# Changing a nanobody against a Streptomyces response regulator

The target is a response regulator transcription factor from Streptomyces kaniharaensis.

Target sequence: MVTLTSRQQQILRLVAEGHTNAAIGRRLNITEQAAGSAVARLLAKLGARDRANLVHIAHQHRLLTHVECGTHNGYRRHQKRREPACTDCREAERIHSAIRRAQTRRAA

Starting nanobody, numbered sequentially along the chain: QVQLQESGGGLVQAGGSLRLSCAASGSLSSNAFMGWYRQAPGKEREQVAGINSEGYTYYADSVKGRFTISRDNDTVYLQMNSLKPEDTAVYYCAAEDGKYYDDDNEADYWGQGTQVTVSS

Backbone model:
């Protein structure tokens, strides 16, 4: 199962909502060119031929739900629902915590 | 633990060709998205090409039509044709395996880099 980064999930959701690369760029505070490159990478990563195919693939694999399994946000949503976190979400939270601790050391 | 080992870099005249190879060792997922980044002195690192396990590819606009990425299991190749001095950079093999998420556009594993120098 392919795992998306938080930014890749944001881009996928914006594409599914019908936003152009220019609109994606404005919402994420990046250039239109950078948004286009990010969408092109996402197409390749998920094996999509175009934006419509990307959205189809995302629905088939349930990548457009409010719960982002295998992510920090997905872990937090399981907690809010008072339900067991899935294996992918537990691993993502462990990794997120380790990265946050490392970032704190660098900032100090 | 995954290690990525690049090979095939070197010095070449403009208009020439080089083929880079990257072999992965360790427990890399068969579904990993693999590719090549490059960084020239004083510039930000940029993704040059990527390929998924099904053979879908991404290319930066600056290399389309000249570079071809291909994959055989955990080995990834970059065929670089019609090389230009602007292609001079350190080229890094990279893999997105989904184990270390949290930073946009960063791969989970990186090679040490191989120098490509294109002389005029």
């Amino acid at each position: 199962m392919v795992t998306l980064t938080s930014r890749q999930q944001q881009i996928l959701r914006l594409v599914a909502e019908g936003h152009t690369n220019a609109a994606i760029g404005r919402r994420l505070n990046i250039t239109e060119q950078a948004a286009g490159s990010a969408v092109a990478r996402l197409l390749a990563k998920l094996g999509a031929r175009d934006r419509a195919n990307l959205v189809h693939i995302a629905h088939q694999h349930r990548l457009l739900t409010h719960v982002e399994c295998g992510t920090h946000n997905g872990y937090r949503r399981h907690q809010k629902r008072r339900e067991p976190a899935c294996t992918d979400c537990r691993e993502a939270e462990r990794i997120h915590s380790a990265i946050r601790r490392a970032q704190t050391r660098r900032a100090a | 633990q995954v290690q990525l080992q690049e090979s095939g870099g070197g010095l070449v005249q403009a208009g020439g060709s080089l083929r880079l190879s990257c072999a992965a060792s360790g427990s890399l997922s068969s579904n990993a998205f693999m590719g090549w980044y490059r960084q020239a002195p004083g510039k930000e690192r940029e993704q040059v090409a990527g390929i998924n396990s099904e053979g879908y590819t991404y290319y930066a606009d600056s290399v389309k039509g000249r570079f071809t990425i291909s994959r055989d299991n955990d080995t990834v190749y970059l065929q670089m044709n019609s090389l230009k001095p602007e292609d001079t950079a350190v080229y890094y093999c990279a893999a997105e395996d989904g184990k270390y998420y949290d930073d946009d556009n960063e791969a989970d594993y990186w090679g040490q880099g191989t120098q490509v120098t294109v002389s005029s």

Every structure here is predicted, and every statement about binding is inferred from those predictions rather than measured.

## Tyr56 to Phe, Tyr101 to Lys

In the nanobody's CDR2 loop, Tyr56 rests against the target's Ala44, Gly47 and Ala48 and hydrogen-bonds to the Gly47 backbone. In CDR3, Tyr101 touches target Thr5. With both changes applied, binding is predicted to be enhanced, and this variant becomes the baseline.

Phe56 gives up the hydrogen bond but stays on target Ala44 and Gly47, suggesting that the hydroxyl is dispensable. Lys101 meets target Thr3 and forms a backbone-to-backbone hydrogen bond with Ser6. Either change could be behind the gain.

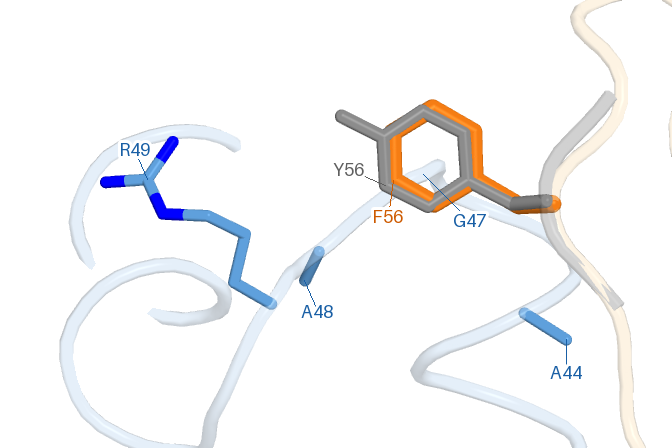
Tyr56 to Phe beside target Ala44, Gly47, Ala48 and Arg49, with the old side chain gray, the new one orange and target residues blue. Each close-up shows one of several predicted models, with close polar atoms joined by dashes; the text goes by what most predictions agree on, which may be fewer bonds.

## Glu54 to Leu, Phe56 to Tyr, Lys101 to Tyr, Asn105 to Asp

This variant undoes both earlier changes and also replaces Glu54 in CDR2 and Asn105 in CDR3, neither of which has a consistent target contact. Predicted binding afterward is reduced, so the baseline stays.

The nanobody can no longer be placed reliably on the target. Reversing a favorable pair probably contributes, though the other two changes may matter too.

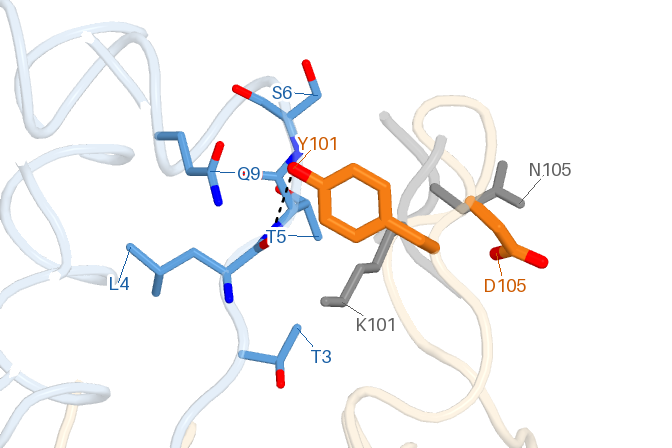
Lys101 to Tyr and Asn105 to Asp, with target Thr3, Thr5, Ser6 and Gln9.

## Asn31 to Gln, Tyr58 to His, Glu96 to Arg, Asp103 to Asn

Tyr58 in CDR2 lies against target Ala40 and Arg41, and Glu96 in CDR3 forms a salt bridge with target Lys45. Asn31 in CDR1 and Asp103 in CDR3 only graze target Met1 and Thr5, respectively. With these changes, the modelled complex seems far more loosely bound.

No dependable pose emerges. Charge reversal is a likely culprit, since Arg96 would face a positively charged lysine, but its effect is not isolated.

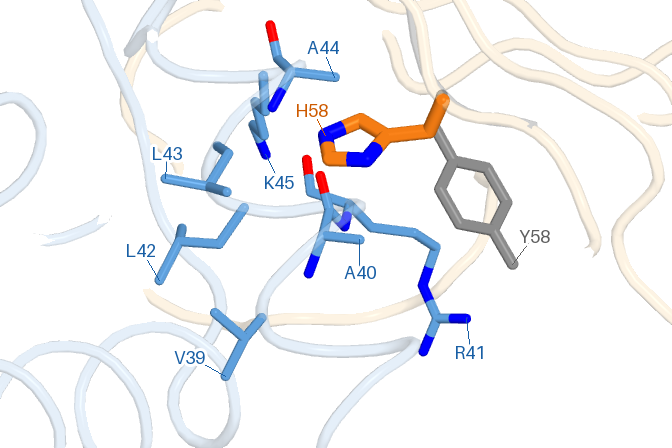
Tyr58 to His, overlaid on the earlier pose, with target Val39 through Lys45.

## Asn31 to Ser, Phe56 to Leu

Asn31 brushes target Met1, while Phe56 covers target Ala44 and Gly47, where a helix gives way to a loop. In the prediction, this variant looks like a much worse binder than the baseline.

Its position on the target is uncertain. Alanine and glycine leave a shallow surface, which a flat ring may cover better than branched leucine does.

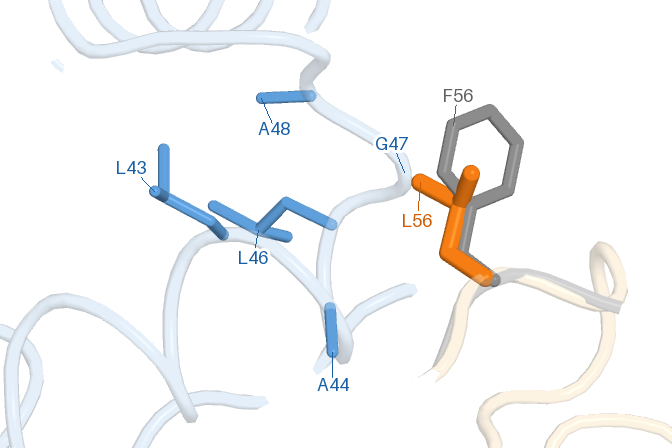
Phe56 to Leu, overlaid on the earlier pose, near target Ala44, Gly47 and Ala48.

## Phe33 to Ile, Asp102 to Asn

Phe33 in CDR1 sits against target Ala44 and Lys45, and Asp102 in CDR3 just reaches target Ser6. With both changes applied, binding is expected to be greatly reduced.

There is no trustworthy pose to inspect. Phe33 has the more substantial contacts, so losing its ring is the more plausible cause.

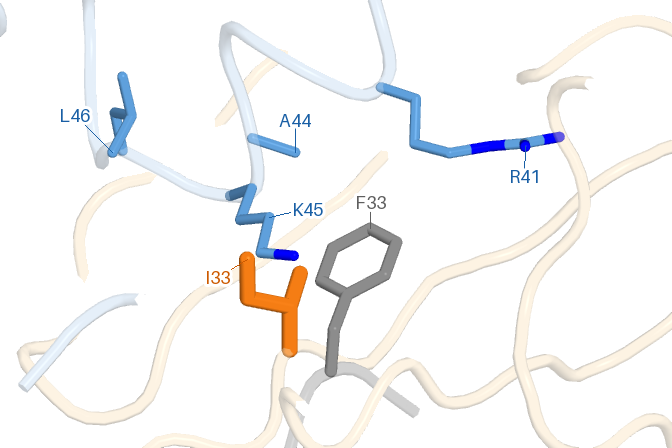
Phe33 to Ile, with target Arg41, Ala44, Lys45 and Leu46.

## Phe56 to Leu, Thr57 to Ile

Phe56 lies over target Ala44 and Gly47, and its CDR2 neighbor Thr57 skims the same alanine. Computed binding after these changes is sharply reduced.

The nanobody again finds no convincing placement. Leu56 has now fared poorly alongside two different changes, which strengthens the case for a ring without proving it.

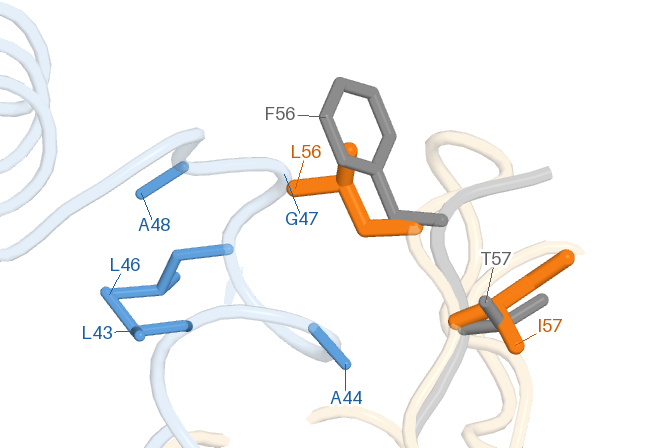
Phe56 to Leu and Thr57 to Ile, overlaid on the earlier pose, near target Leu43, Ala44 and Gly47.

## Thr57 to Leu, Asp104 to Trp

Thr57 has only that light contact with target Ala44, whereas Asp104 in CDR3 leans on target Arg7 and forms a salt bridge with it. With both replaced, the predicted complex seems much more loosely bound.

The pose is unresolved. Tryptophan cannot keep the salt bridge and needs far more room, and either could explain the drop, as could Leu57.

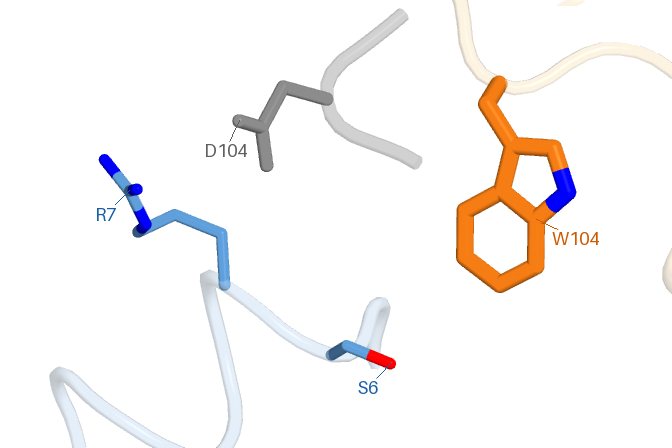
Asp104 to Trp, overlaid on the earlier pose, with target Ser6 and Arg7.

## Asp103 to Thr

Asp103 sits at the edge of the interface, in glancing contact with target Thr5. The modelled variant looks like a better binder than the baseline, and the change is carried forward.

Thr103 lightly touches target Thr5 and Ser6. The gain belongs to this single change, but such faint contacts do not explain it.

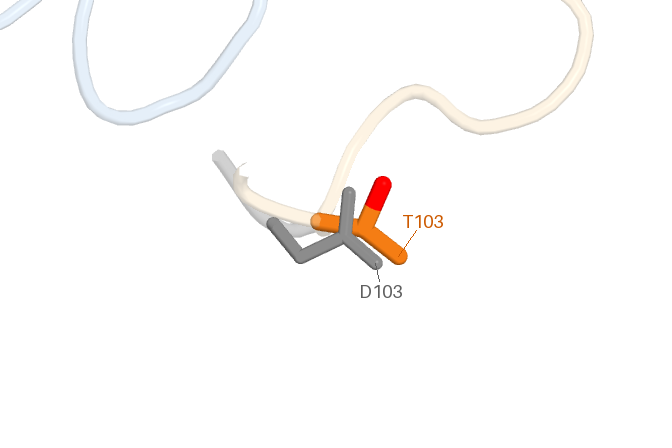
Asp103 to Thr, with the old binder overlaid on the new pose and no target residue close enough to draw.

## Asn31 to Asp, Asp102 to Leu, Asn105 to Ala, Glu106 to Ile

Asn31 and the three CDR3 residues make only marginal contacts, with target Met1, Ser6, Thr5 and Arg41, respectively. With all four changes applied, predicted binding is enhanced, giving a new baseline.

Leu102 settles against target Gln8 and Gln9, while the other three new residues have no lasting contacts. Elsewhere, Phe56 gains target Ala48, Tyr58 gains target Ser37 and Lys99 gains target Leu46, though Lys101 leaves target Thr3. Leucine may anchor CDR3 by fitting against the nonpolar stems of the two glutamines.

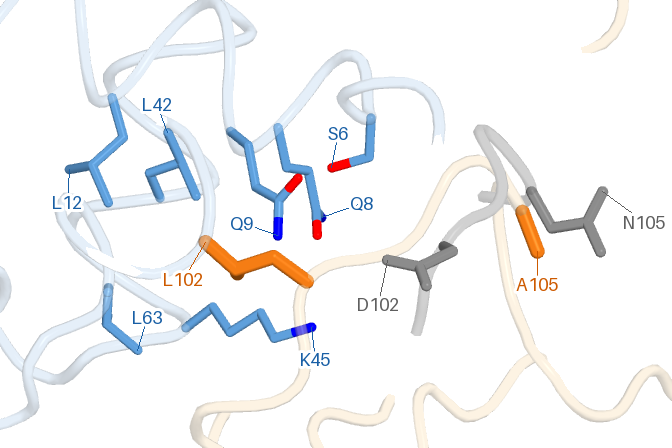
Asp102 to Leu and Asn105 to Ala, with the old binder overlaid on the new pose, near target Gln8, Gln9, Leu12 and Leu63.

## Phe56 to Tyr, Leu102 to Asp

Phe56 now spans target Ala44, Gly47, Ala48 and Arg49, and Leu102 rests on target Gln8 and Gln9. Binding after both revert is predicted to be far weaker, so the baseline holds.

The pose shifts. Tyr56 keeps only target Ala44 and Gly47, and Asp102 merely grazes target Ser6. Asp31 gains a hydrogen bond to the target's Met1 backbone, but Tyr58 loses target Ser37, and Lys99 and Tyr100 lose target Leu46. Both replacements add polarity where nonpolar contact appears to be preferred.

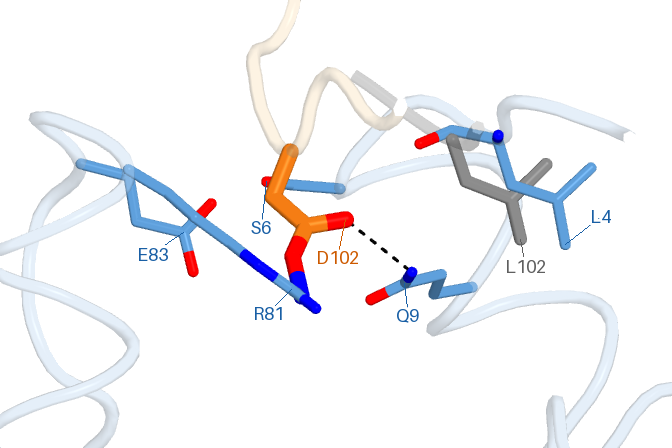
Leu102 to Asp, with the old binder overlaid on the new pose, near target Leu4, Ser6, Gln9, Arg81 and Glu83.

## Glu54 to Gln, Glu96 to Ser, Leu102 to Phe, Asp104 to Tyr

Glu54 skims target Gly47, Glu96 pairs with target Lys45, and Leu102 contacts target Gln8 and Gln9. Asp104 now touches target Ser6 and hydrogen-bonds to its backbone. With these changes, the computed complex seems far more loosely bound.

No reliable pose remains. Losing the Glu96 salt bridge and crowding CDR3 with two larger side chains are both reasonable explanations.

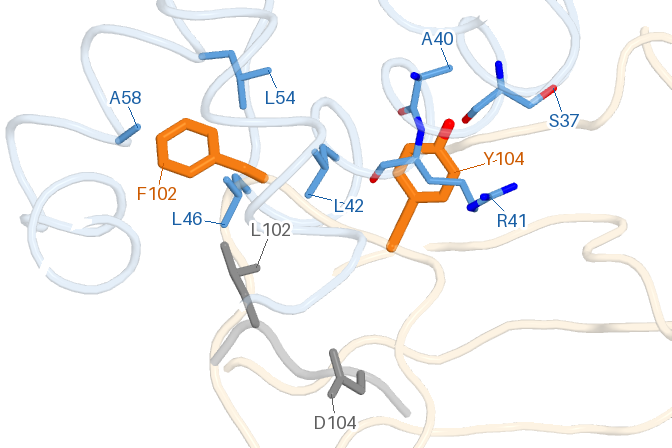
Leu102 to Phe and Asp104 to Tyr, overlaid on the earlier pose, with target Ser37, Arg41, Leu42 and Leu46.

## Leu102 to Ala

This change trims the side chain touching target Gln8 and Gln9 to a methyl group. The variant is predicted to be a much worse binder than the baseline.

Ala102 has no stable contact, and the nanobody moves. Its Gly98 backbone gains a hydrogen bond to target Thr3, but Tyr58 again loses target Ser37, and Lys99 and Tyr100 lose target Leu46. Because this change stands alone, it is good evidence that leucine's bulk helps hold the wider interface in place.

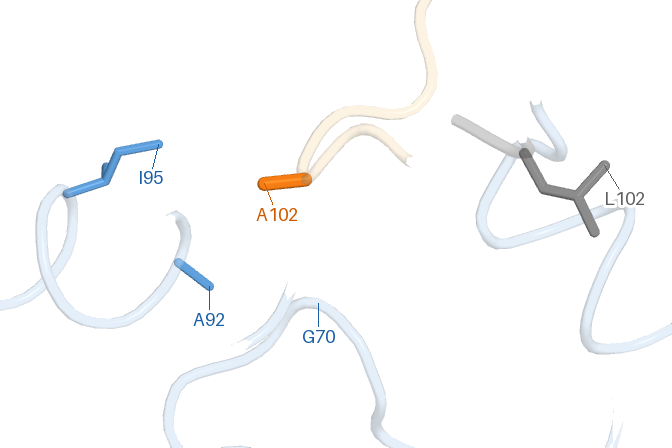
Leu102 to Ala, with the old binder overlaid on the new pose, and target Gly70, Ala92 and Ile95.

## Phe33 to Val, Phe56 to Thr, Gly98 to Glu, Lys99 to Asn

The two phenylalanines share target Ala44, with Phe33 extending to target Lys45 and Phe56 to the following loop. In CDR3, Gly98 brushes target Lys45 and Lys99 lies on target Leu46. With these changes applied, expected binding is greatly reduced.

The placement is too uncertain to read contacts from. Removing two rings probably costs contact area, and glutamate may not fit where glycine does.

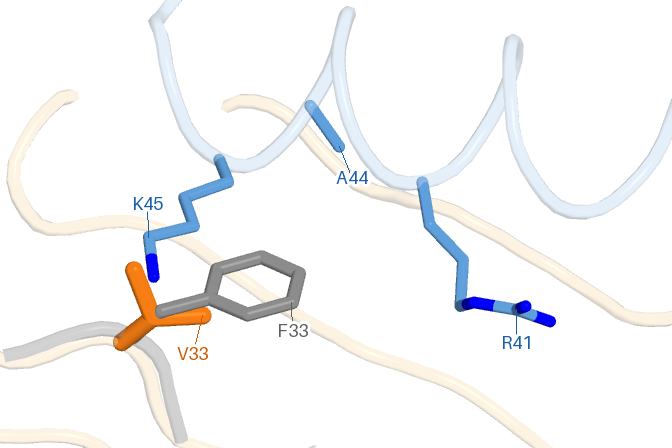
Phe33 to Val, overlaid on the earlier pose, with target Arg41, Ala44 and Lys45.

## Tyr58 to Ala

Tyr58 stretches along a target helix, across Ser37, Ala40 and Arg41. Modelled binding after this change is much reduced.

Ala58 scarcely reaches target Ala40, Arg41 and Ala44. Phe56 also slips off target Ala48, and Asp104 no longer rests against target Ser6. The large side chain appears both to cover the helix and to steady contacts elsewhere.

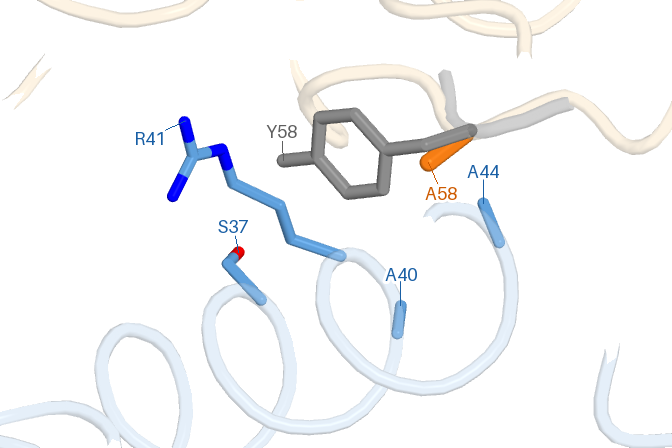
Tyr58 to Ala, with target Ser37, Ala40, Arg41 and Ala44.

## Phe33 to Tyr, Asn52 to Leu, Tyr58 to Val, Leu102 to Tyr

Asn52 in CDR2 hydrogen-bonds to the backbone of target Ala44 and Lys45. Phe33 and Tyr58 lie along that same helix, and Leu102 meets target Gln8 and Gln9. With all four changed, the predicted complex seems much more loosely bound.

No clear pose is found. Leu52 cannot make asparagine's side-chain hydrogen bonds, and Val58 may be too short, as alanine seems to be. The two new tyrosines cannot be judged separately.

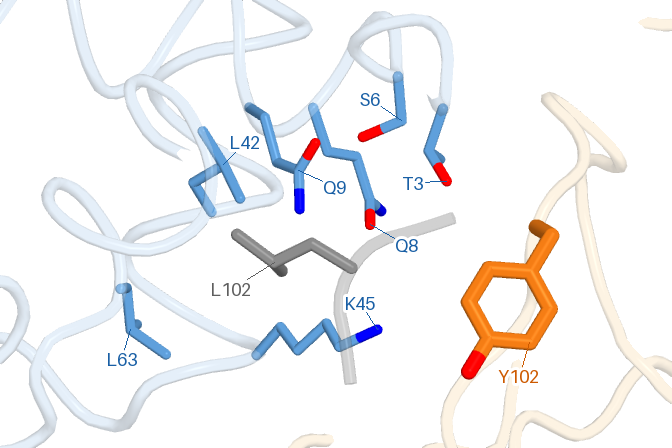
Leu102 to Tyr, overlaid on the earlier pose, near target Ser6, Gln8, Gln9 and Leu63.

## Tyr100 to Phe, Ala105 to Asn

Tyr100 in CDR3 nestles among target Leu46, His61 and Leu63 and hydrogen-bonds to the histidine, while Ala105 has no regular partner. In the prediction, this variant looks like a better binder than the baseline, and it takes over that role.

Phe100 keeps the same neighbors without the hydrogen bond, and Asn105 forms one with target Arg41. Leu102 adds contact with target Leu63 and a hydrogen bond from its backbone to target Ser6. A plain ring may suit this leucine-lined patch, but the new bond to the arginine could equally account for the gain.

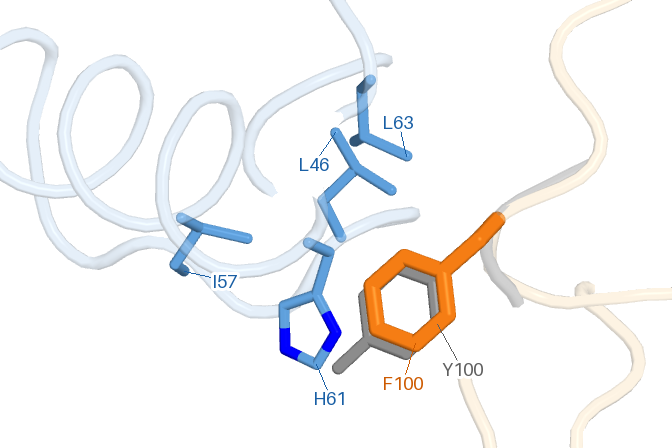
Tyr100 to Phe, with target Leu46, Ile57, His61 and Leu63.

## Tyr58 to Asp, Asp104 to Gln

Tyr58 covers target Ser37, Ala40 and Arg41, and Asp104 now hydrogen-bonds to the backbone of target Arg7. With both changes applied, binding is predicted to fall steeply, and neither is kept.

The variant cannot be positioned with confidence. Aspartate might seem a good match for the nearby arginine, but as with Ala58, losing the ring probably matters more. Gln104 may add to the cost.

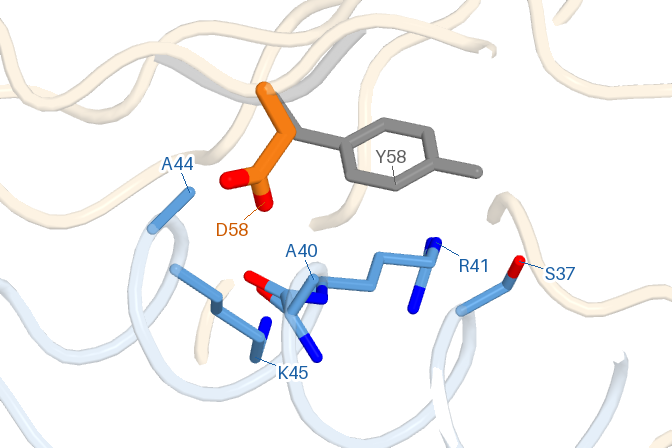
Tyr58 to Asp, overlaid on the earlier pose, near target Ser37, Ala40 and Arg41.

## What this target wants from a binder

The best design is the Tyr100 to Phe, Ala105 to Asn variant: QVQLQESGGGLVQAGGSLRLSCAASGSLSSDAFMGWYRQAPGKEREQVAGINSEGFTYYADSVKGRFTISRDNDTVYLQMNSLKPEDTAVYYCAAEDGKFKLTDNIADYWGQGTQVTVSS

It differs from the start by Asn31 to Asp, Tyr56 to Phe, Tyr100 to Phe, Tyr101 to Lys, Asp102 to Leu, Asp103 to Thr and Glu106 to Ile. It is predicted to bind far better than the starting nanobody, with moderate confidence in the modelled interface.

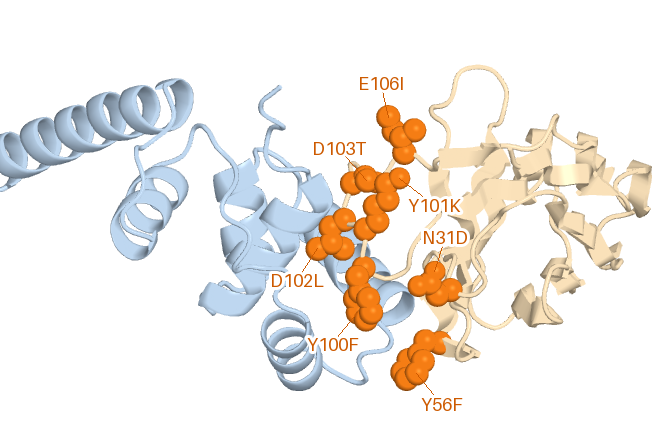
The whole final complex, with the target pale blue, the binder pale orange and side chains that differ from the start as orange spheres.

Along the target's Ser37 to Arg49 stretch, the predictions favor aromatic rings at binder positions 33, 56 and 58, with the most direct evidence for Tyr58. Polar partners complete this surface. Glu96 forms salt bridges with target Arg41 and Lys45, and Asn52 bonds to the target's backbone. Asn105 and the nanobody's framework residues Tyr37 and Gln47 hydrogen-bond to target Arg41.

In CDR3, the predictions favor leucine at 102, against target Gln8, Gln9 and Leu63, and threonine over aspartate at 103, whose backbone ends up bonded to target Gln8. The best design also places Phe100 among target Leu46, His61 and Leu63, and keeps the small, polar Asp104 beside target Arg7.

The clearest things to avoid are cutting Tyr58 or Leu102 down to alanine. Less directly, since these changes come in groups, the predictions also disfavor removing the rings at 33 and 56, losing the negative charge at 96, replacing Asn52 or Asp104, and putting aspartate or an aromatic ring at 102.